# Reading the interface between a minibinder and a SKP1-like protein

The starting design is an 89-residue helical minibinder that rests its third and fourth helices, and the loop between them, against a SKP1-like protein from Caryophyllales.

Target sequence: MSPSPSPSPSTSSTNKRKIKLRSSDGKTFEVEEEVAMQSETIKSMIEVVPIPEVSGKTLSLVIDYCNKNKDDLHDDLIDWALRLFEADQAAFFDLVLAAHYLKIKSLEDLTSKTVAGVIRGKSLEEIRQTFNINK

Starting binder sequence: MSEAYRELARKIEELRRRFPGHPLFELVDKYLETAKDVRNKEDFMKWFRGAISDLTDHISESEEDHELLEEIAEALMDFFMRFEDEENQ

Predicted complex (target, then binder):
């Protein structure tokens, strides 16, 4: 029996991720994550990543975005951001700040375009309602 | 003067060149001045909604006015994003 087809040269089916370590004198080393995980200190840094500037509610929104964006659901992302803006503007602005803090450029762009988009094609009265400009 | 504010002012000057003589810029200049007093998200949200309300009340339904309002709103959002640099002061 001939051996089965060799693993394809396609992207890392083994998931041999490498991480970068920076020493105190500024030198960088690229090592496999598994190798670095032998250090309990490095392992602790990897297992839970603290994000002190972002609430759990807001981080959940960021994760929802990242999942949809990974799946190339662009039309869904536009609708999702618009609905969030209309339903909970405070959460929307928290998301804007989180996108900037986390350096997620595509989310920054989405949020900026969402605000412009809620203006485009709307009457002045519709704009006032969308921005919760009440009397 | 913060970098976020300088970028906002620069963006507004660009818009002024694209929409020369537009009367809305008198009102925009008012909000540009008060942008210096924004210190946090709560201040921004109040200031932003007030600015959009006033700007919306001073434009027509024309395509040009809508485009200007869109561009201003986008510039204010960019200012908000850059605002984070001030939280670590």
């Amino acid at each position: 029996m001939s051996p089965s087809p060799s693993p394809s040269p396609s992207t890392s089916s083994t998931n041999k991720r490498k991480i970068k370590l920076r020493s105190s004198d500024g030198k960088t080393f690229e090592v496999e994550e598994e190798v670095a995980m032998q250090s309990e200190t490095i392992k602790s840094m990897i297992e839970v990543v603290p994000i002190p500037e972002v609430s759990g509610k807001t981080l959940s929104l960021v994760i929802d975005y990242c999942n949809k964006n990974k799946d190339d659901l662009h039309d869904d992302l536009i609708d999702w951001a618009l609905r969030l803006f209309e339903a909970d503007q405070a959460a929307f602005f928290d998301l804007v700040l989180a996108a900037h803090y986390l350096k997620i450029k595509s989310l920054e762009d989405l949020t900026s375009k969402t605000v412009a988009g809620v203006i485009r094609g709307k009457s002045l009265e519709e704009i006032r309602q969308t921005f919760n400009i009440n009397k | 003067m913060s970098e976020a504010y300088r970028e906002l002012a620069r963006k507004i000057e660009e818009l002024r060149r694209r929409f020369p003589g537009h009367p809305l810029f008198e009102l925009v200049d008012k909000y540009l001045e008060t942008a210096k007093d924004v210190r946090n998200k709560e201040d921004f949200m109040k200031w932003f909604r007030g600015a959009i309300s006033d700007l919306t009340d001073h434009i027509s339904e024309s395509e040009e006015d809508h485009e200007l309002l869109e561009e201003i709103a986008e510039a204010l959002m960019d200012f908000f994003m850059r605002f984070e640099d001030e939280e670590n002061q």

The binder's F44, M45, F48, M77 and F80 gather around the target's F93. Further along helix 3, binder residues I52 and T56 cover a second nonpolar patch, which includes the target's L124, I127 and F131. Salt bridges join the binder's K41, D57 and E70 to the target's D94, R128 and R120, respectively.

Every structure and outcome here reflects how a prediction model sees the interface, and none is a laboratory measurement. Each step edits the binder and is compared with the reference, the best design so far.

## Step 1

What does E74D, which shortens an acidic side chain in helix 4, do to the interaction?

Result: The modelled interaction gets stronger, and E74D enters the reference. E74 only grazes the target's S112, while D74 grazes both S112 and A116. Meanwhile, the binder's M77 and M81 lose their packing against target residues V96 and H100, respectively, and its D78 loses a hydrogen bond to the target's S112. These contacts do not explain the gain.

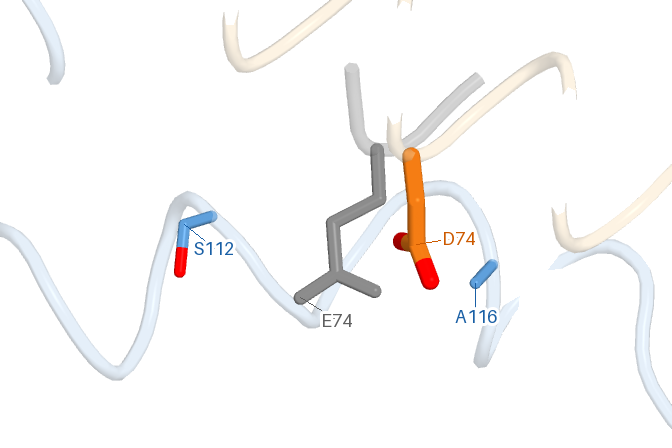
E74D beside the target's S112 and A116, with the old side chain in gray, the new one in orange and target residues in blue. The close-ups each come from a single predicted structure, whose polar contacts are dashed; the text goes by what most predictions agree on, which may be fewer bonds.

## Step 2

How does the design fare with I52D, an acid in place of a nonpolar residue in helix 3?

Result: It comes out far behind in the prediction, so I52 stays. The isoleucine packs against the target's F131, whereas the variant cannot be placed on the target with confidence. A likely reason is that a carboxylate against an aromatic face gives up water without gaining a polar partner.

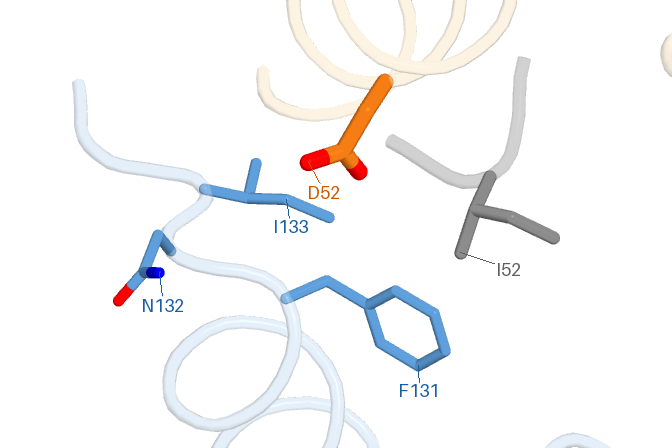
I52D, laid onto the earlier design's pose, with the target's F131, N132 and I133.

## Step 3

What follows when F80G removes an aromatic side chain from helix 4?

Result: The modelled interaction gets much weaker, and the edit is dropped. F80 lies against the target's F93, V96 and L97, but glycine only brushes L97. The binder's D85 also loses a hydrogen bond to the target's H100. Removing the ring probably leaves a hollow in the nonpolar interface, and glycine may loosen the helix too.

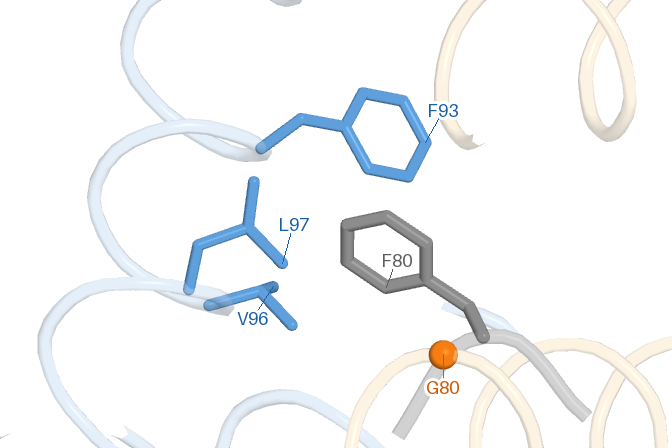
F80G with the target's F93, V96 and L97.

## Step 4

S53V trades a hydroxyl for a small branched hydrocarbon in helix 3. What is the effect?

Result: The edit is predicted to be beneficial and is carried forward alongside E74D. Serine sits against the target's I133, while valine rests on F131. A nonpolar side chain plausibly suits that ring better, extending the cover that the binder's F48 and I52 already provide.

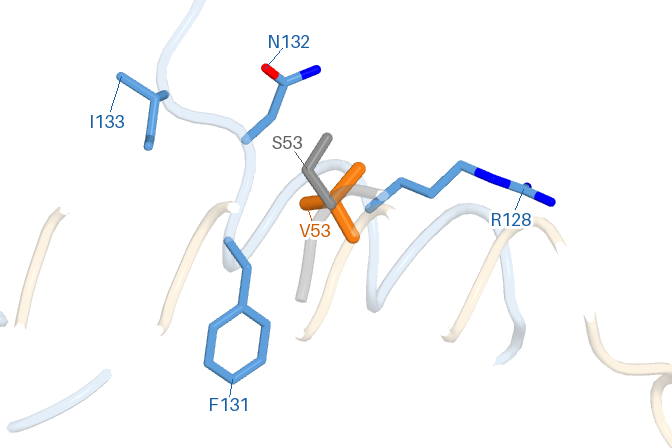
S53V with the target's R128, F131, N132 and I133.

## Step 5

Does it matter when E70Q removes a negative charge from helix 4?

Result: The prediction is essentially unchanged, and the reference keeps E70. Both side chains lie along the target's A116, I119 and R120, and the salt bridge to R120 becomes a hydrogen bond. A neutral polar partner of the same length seems to serve this arginine about as well.

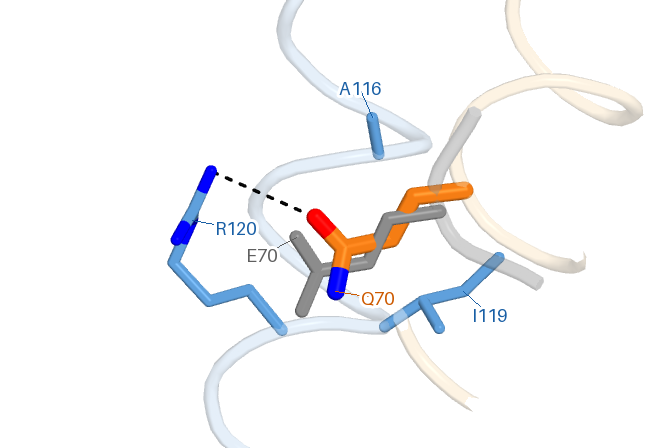
E70Q with the target's A116, I119 and R120.

## Step 6

Where does M81L, a branched replacement for methionine late in helix 4, leave the design?

Result: It comes out about level in the prediction, so the edit is not kept. Methionine contacts the target's V96 and E108, and leucine contacts V96 and H100. Both offer V96 a nonpolar surface, which may be why the exchange matters little.

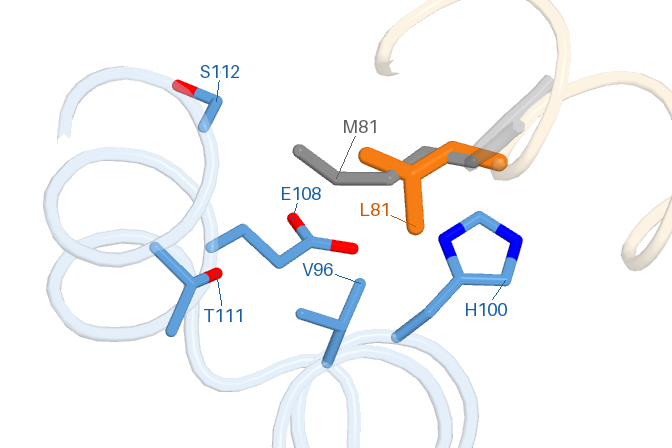
M81L with nearby target residues, including V96, H100 and E108.

## Step 7

What happens when E61S shortens a residue in the loop between helices 3 and 4?

Result: The edit is predicted to be neutral, and E61 remains. Glutamate lies against the target's S123 and L124 and hydrogen-bonds to the L124 backbone, while serine hardly reaches L124. The lost bond may be worth little because water can readily replace it at an exposed edge.

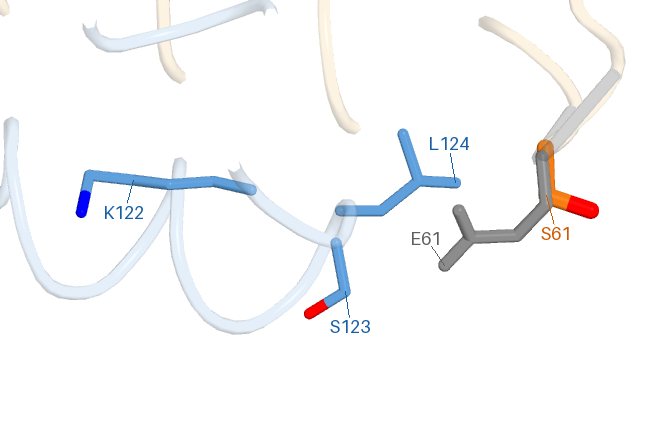
E61S with the target's K122, S123 and L124.

## Step 8

V53I adds a carbon to the valine in helix 3. How does the prediction respond?

Result: The modelled interaction holds steady, and valine stays. Isoleucine keeps the contact with the target's F131 and also reaches N132. Valine apparently supplies the useful nonpolar cover already, and extra contact with a polar loop residue adds little.

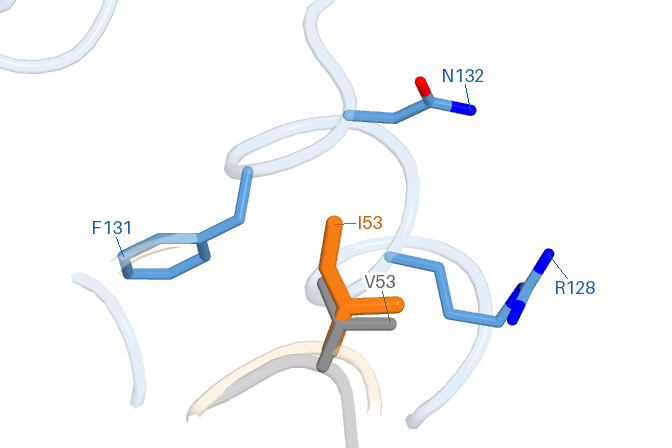
V53I with the target's R128, F131 and N132.

## Step 9

How does R49Q/T56A, which shortens two side chains in helix 3, compare with the reference?

Result: The pair comes out behind in the prediction, and neither edit is kept. R49 hydrogen-bonds to the target's Q89 and lies across F131 and I133, but glutamine retains only the hydrogen bond. T56 packs against the target's L124, I127 and R128, which alanine merely skims. The binder's V53 gains contact with R128. Thinner cover over this patch could explain the loss, though this step cannot divide it between the edits.

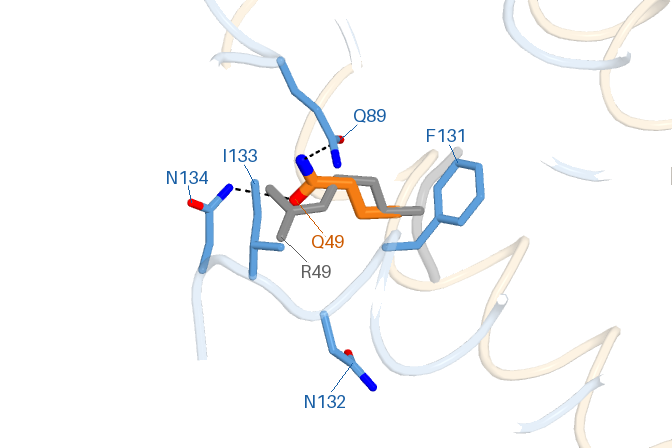
R49Q with nearby target residues, including Q89, F131 and I133.

## Step 10

What comes of F44Y, which adds a hydroxyl to a ring in helix 3?

Result: The predicted interaction is about as strong as before, so F44 is retained. Either ring packs against the target's F93. The aromatic surface is probably what counts, with the hydroxyl tolerated but finding no evident partner.

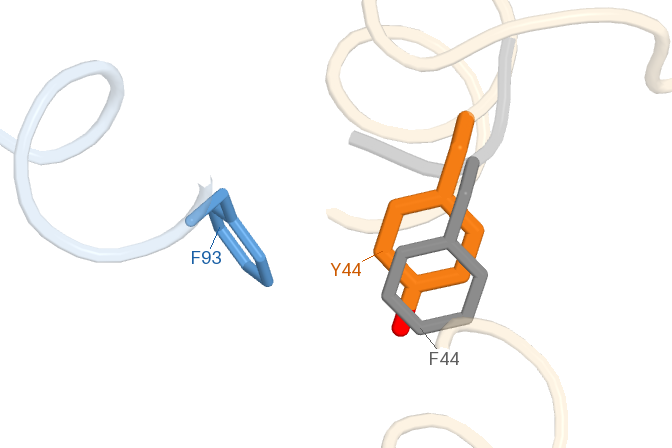
F44Y with the target's F93.

## Step 11

K41F/G50M places two large nonpolar residues in helix 3. What is the outcome?

Result: The pair is predicted to be strongly deleterious and is discarded. Phenylalanine preserves K41's packing against the target's F93 and L97 but cannot form its salt bridge with D94. M50 reaches the target's I133, where glycine has no steady contact. Elsewhere, the binder's F80 loses contact with the target's F93, and its D74 gains a hydrogen bond to S112. The missing salt bridge and disturbed packing are plausible causes, but neither edit is tested alone.

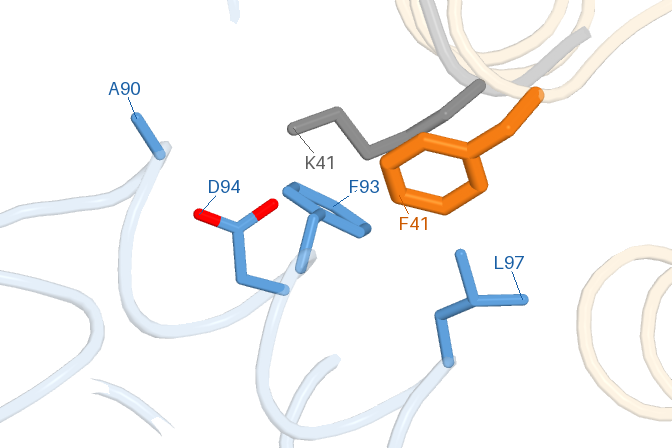
K41F with the target's A90, F93, D94 and L97.

## Step 12

Does H66M, a flexible nonpolar replacement early in helix 4, shift the prediction?

Result: The modelled interaction is much the same, and H66 stays. Histidine hydrogen-bonds to the backbone of the target's K122. Methionine gives that up for glancing contacts with I119, K122, L124 and I127. Either the bond contributes little or the light new contacts offset its loss.

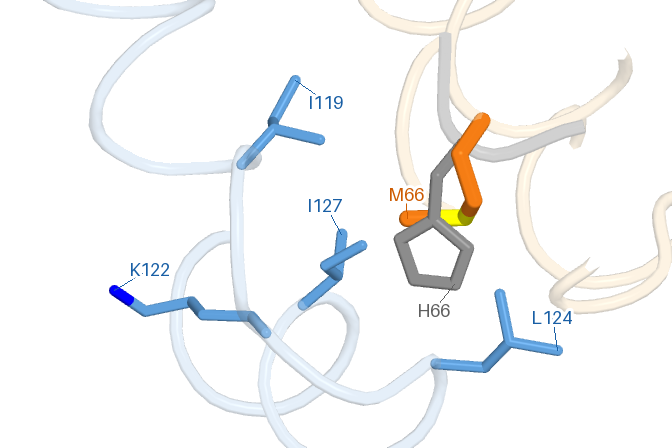
H66M with the target's I119, K122, L124 and I127.

## Step 13

What does I52M/M81P do, with methionine entering helix 3 and proline entering helix 4?

Result: The pair comes out ahead in the prediction, and both edits join the reference. M52 packs against the target's F131 as isoleucine does. P81 keeps contact with the target's V96 and exchanges E108 for H100, while the binder's M77 gains contact with S112.

Proline usually strains a helix, but this late in the chain it may be accommodated. Leucine makes the same exchange of contacts in step 6 with no predicted gain, so that exchange alone is an unlikely explanation. Neither edit can be credited separately.

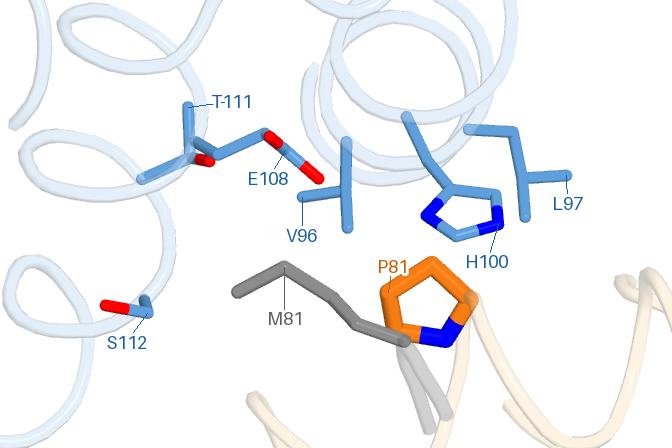
M81P with nearby target residues, including V96, H100 and E108.

## Step 14

What is the effect of T56A on its own in helix 3?

Result: It is predicted to be neutral, and threonine remains. Packing against the target's L124 and I127 gives way to faint contact with those residues and R128. This suggests that R49Q, or the combination, accounts for the loss in step 9, although the reference has changed since then.

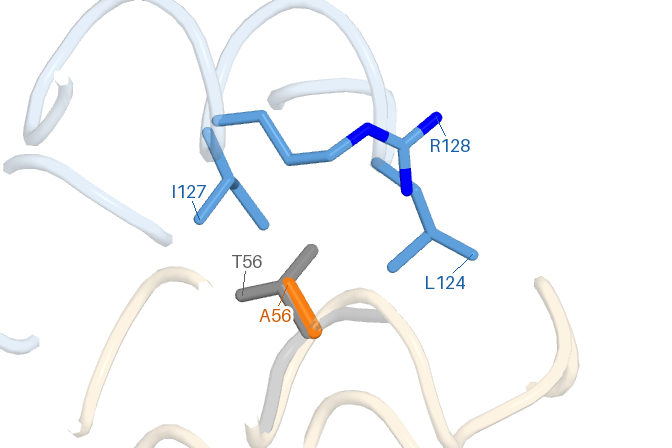
T56A with the target's L124, I127 and R128.

## Step 15

How does the design respond to T34K, which puts a long, positive side chain in helix 2?

Result: The modelled interaction gets weaker, so T34 is kept. Neither residue has steady contact with the target, yet the binder's R49 loses its packing against the target's F131. An indirect shift within the binder is possible, but the contacts do not establish a cause.

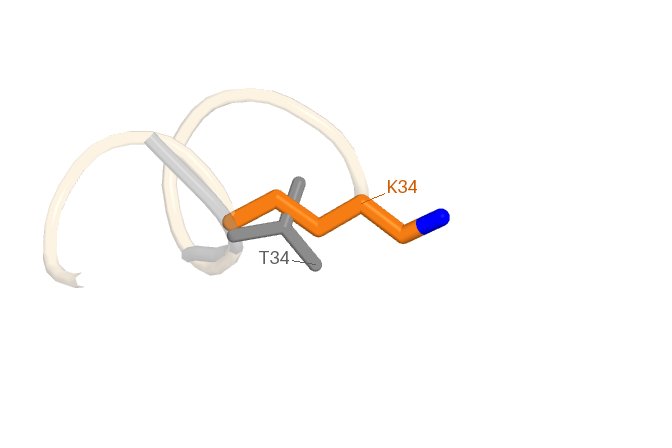
T34K, with no target residue close enough to be drawn.

## Step 16

M77L exchanges one nonpolar side chain for another in helix 4. How does it fare?

Result: This variant falls far behind in the prediction, and methionine stays. Both residues contact the target's F93, V96, S112 and V115, so the visible differences lie elsewhere. The binder's K41, F48 and R49 lose their packing against the target's F93, V115 and F131, respectively, while its D74 gains a hydrogen bond to S112. Branched leucine may fit this space less well than flexible methionine, unsettling helix 3 beside it.

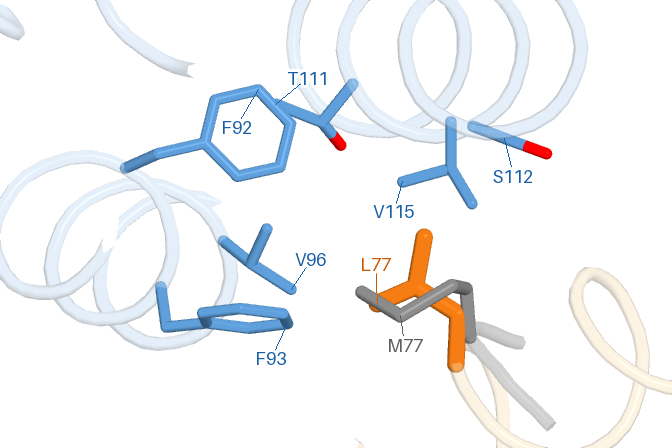
M77L with nearby target residues, including F93, V96, S112 and V115.

## Step 17

What changes when S60R brings a long, charged side chain into the loop between helices 3 and 4?

Result: The prediction stays about level, and the edit is not adopted. Serine and arginine both just brush the target's L124, so the added length probably points toward solvent. The binder's H66 loses its hydrogen bond to the target's K122 backbone, again with little apparent cost.

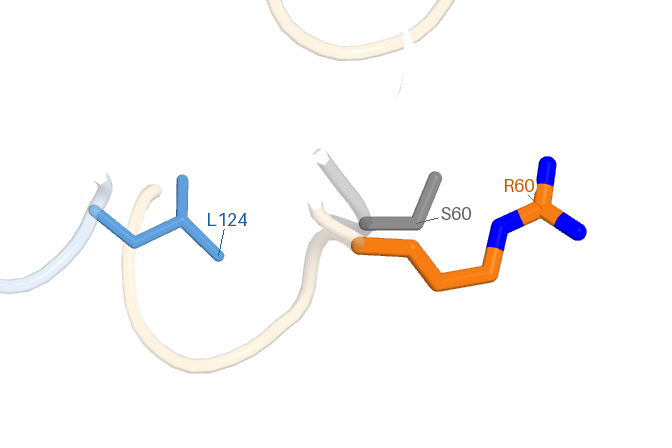
S60R with the target's L124.

## The final design

The best design overall is the reference from step 13, carrying I52M/S53V/E74D/M81P. It comes out far ahead of the start in the prediction, and its interface is modelled with confidence.

Final binder sequence: MSEAYRELARKIEELRRRFPGHPLFELVDKYLETAKDVRNKEDFMKWFRGAMVDLTDHISESEEDHELLEEIADALMDFFPRFEDEENQ

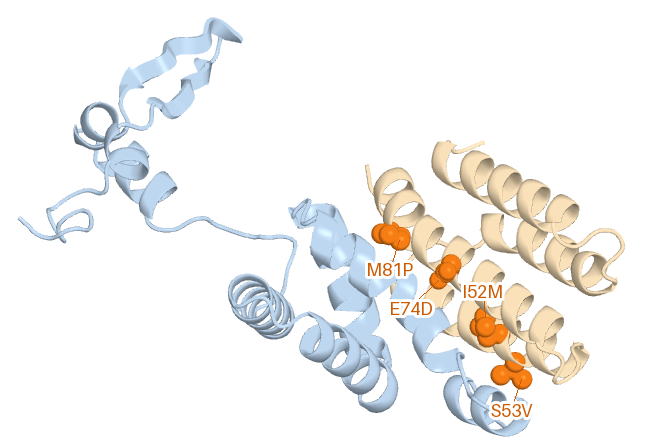
The whole final complex, with the target in pale blue, the binder in pale orange and the side chains that differ from the start as orange spheres.

## What this target wants from a binder

The predictions favor close nonpolar cover of the target's F93, V96, L97 and V115. Binder positions 44, 45, 48, 77 and 80 supply it, with a large ring preferred at 80, methionine at 77, and either phenylalanine or tyrosine at 44.

Around the target's F131, they favor a nonpolar residue at binder position 52 and valine or isoleucine at 53. M52 and P81 are supported as a pair, and aspartate is preferred to glutamate at 74 for unclear reasons. R49 over the target's F131 and K41 beside its D94 look worth keeping, although that evidence comes from paired edits. Binder positions 56, 60, 61, 66 and 70 tolerate the replacements tried.

The predictions argue against an acid at binder position 52, glycine at 80, leucine at 77, lysine at 34 and the K41F/G50M pair. Overall, they favor a well-fitted nonpolar core over any particular polar contact around the binder's connecting loop.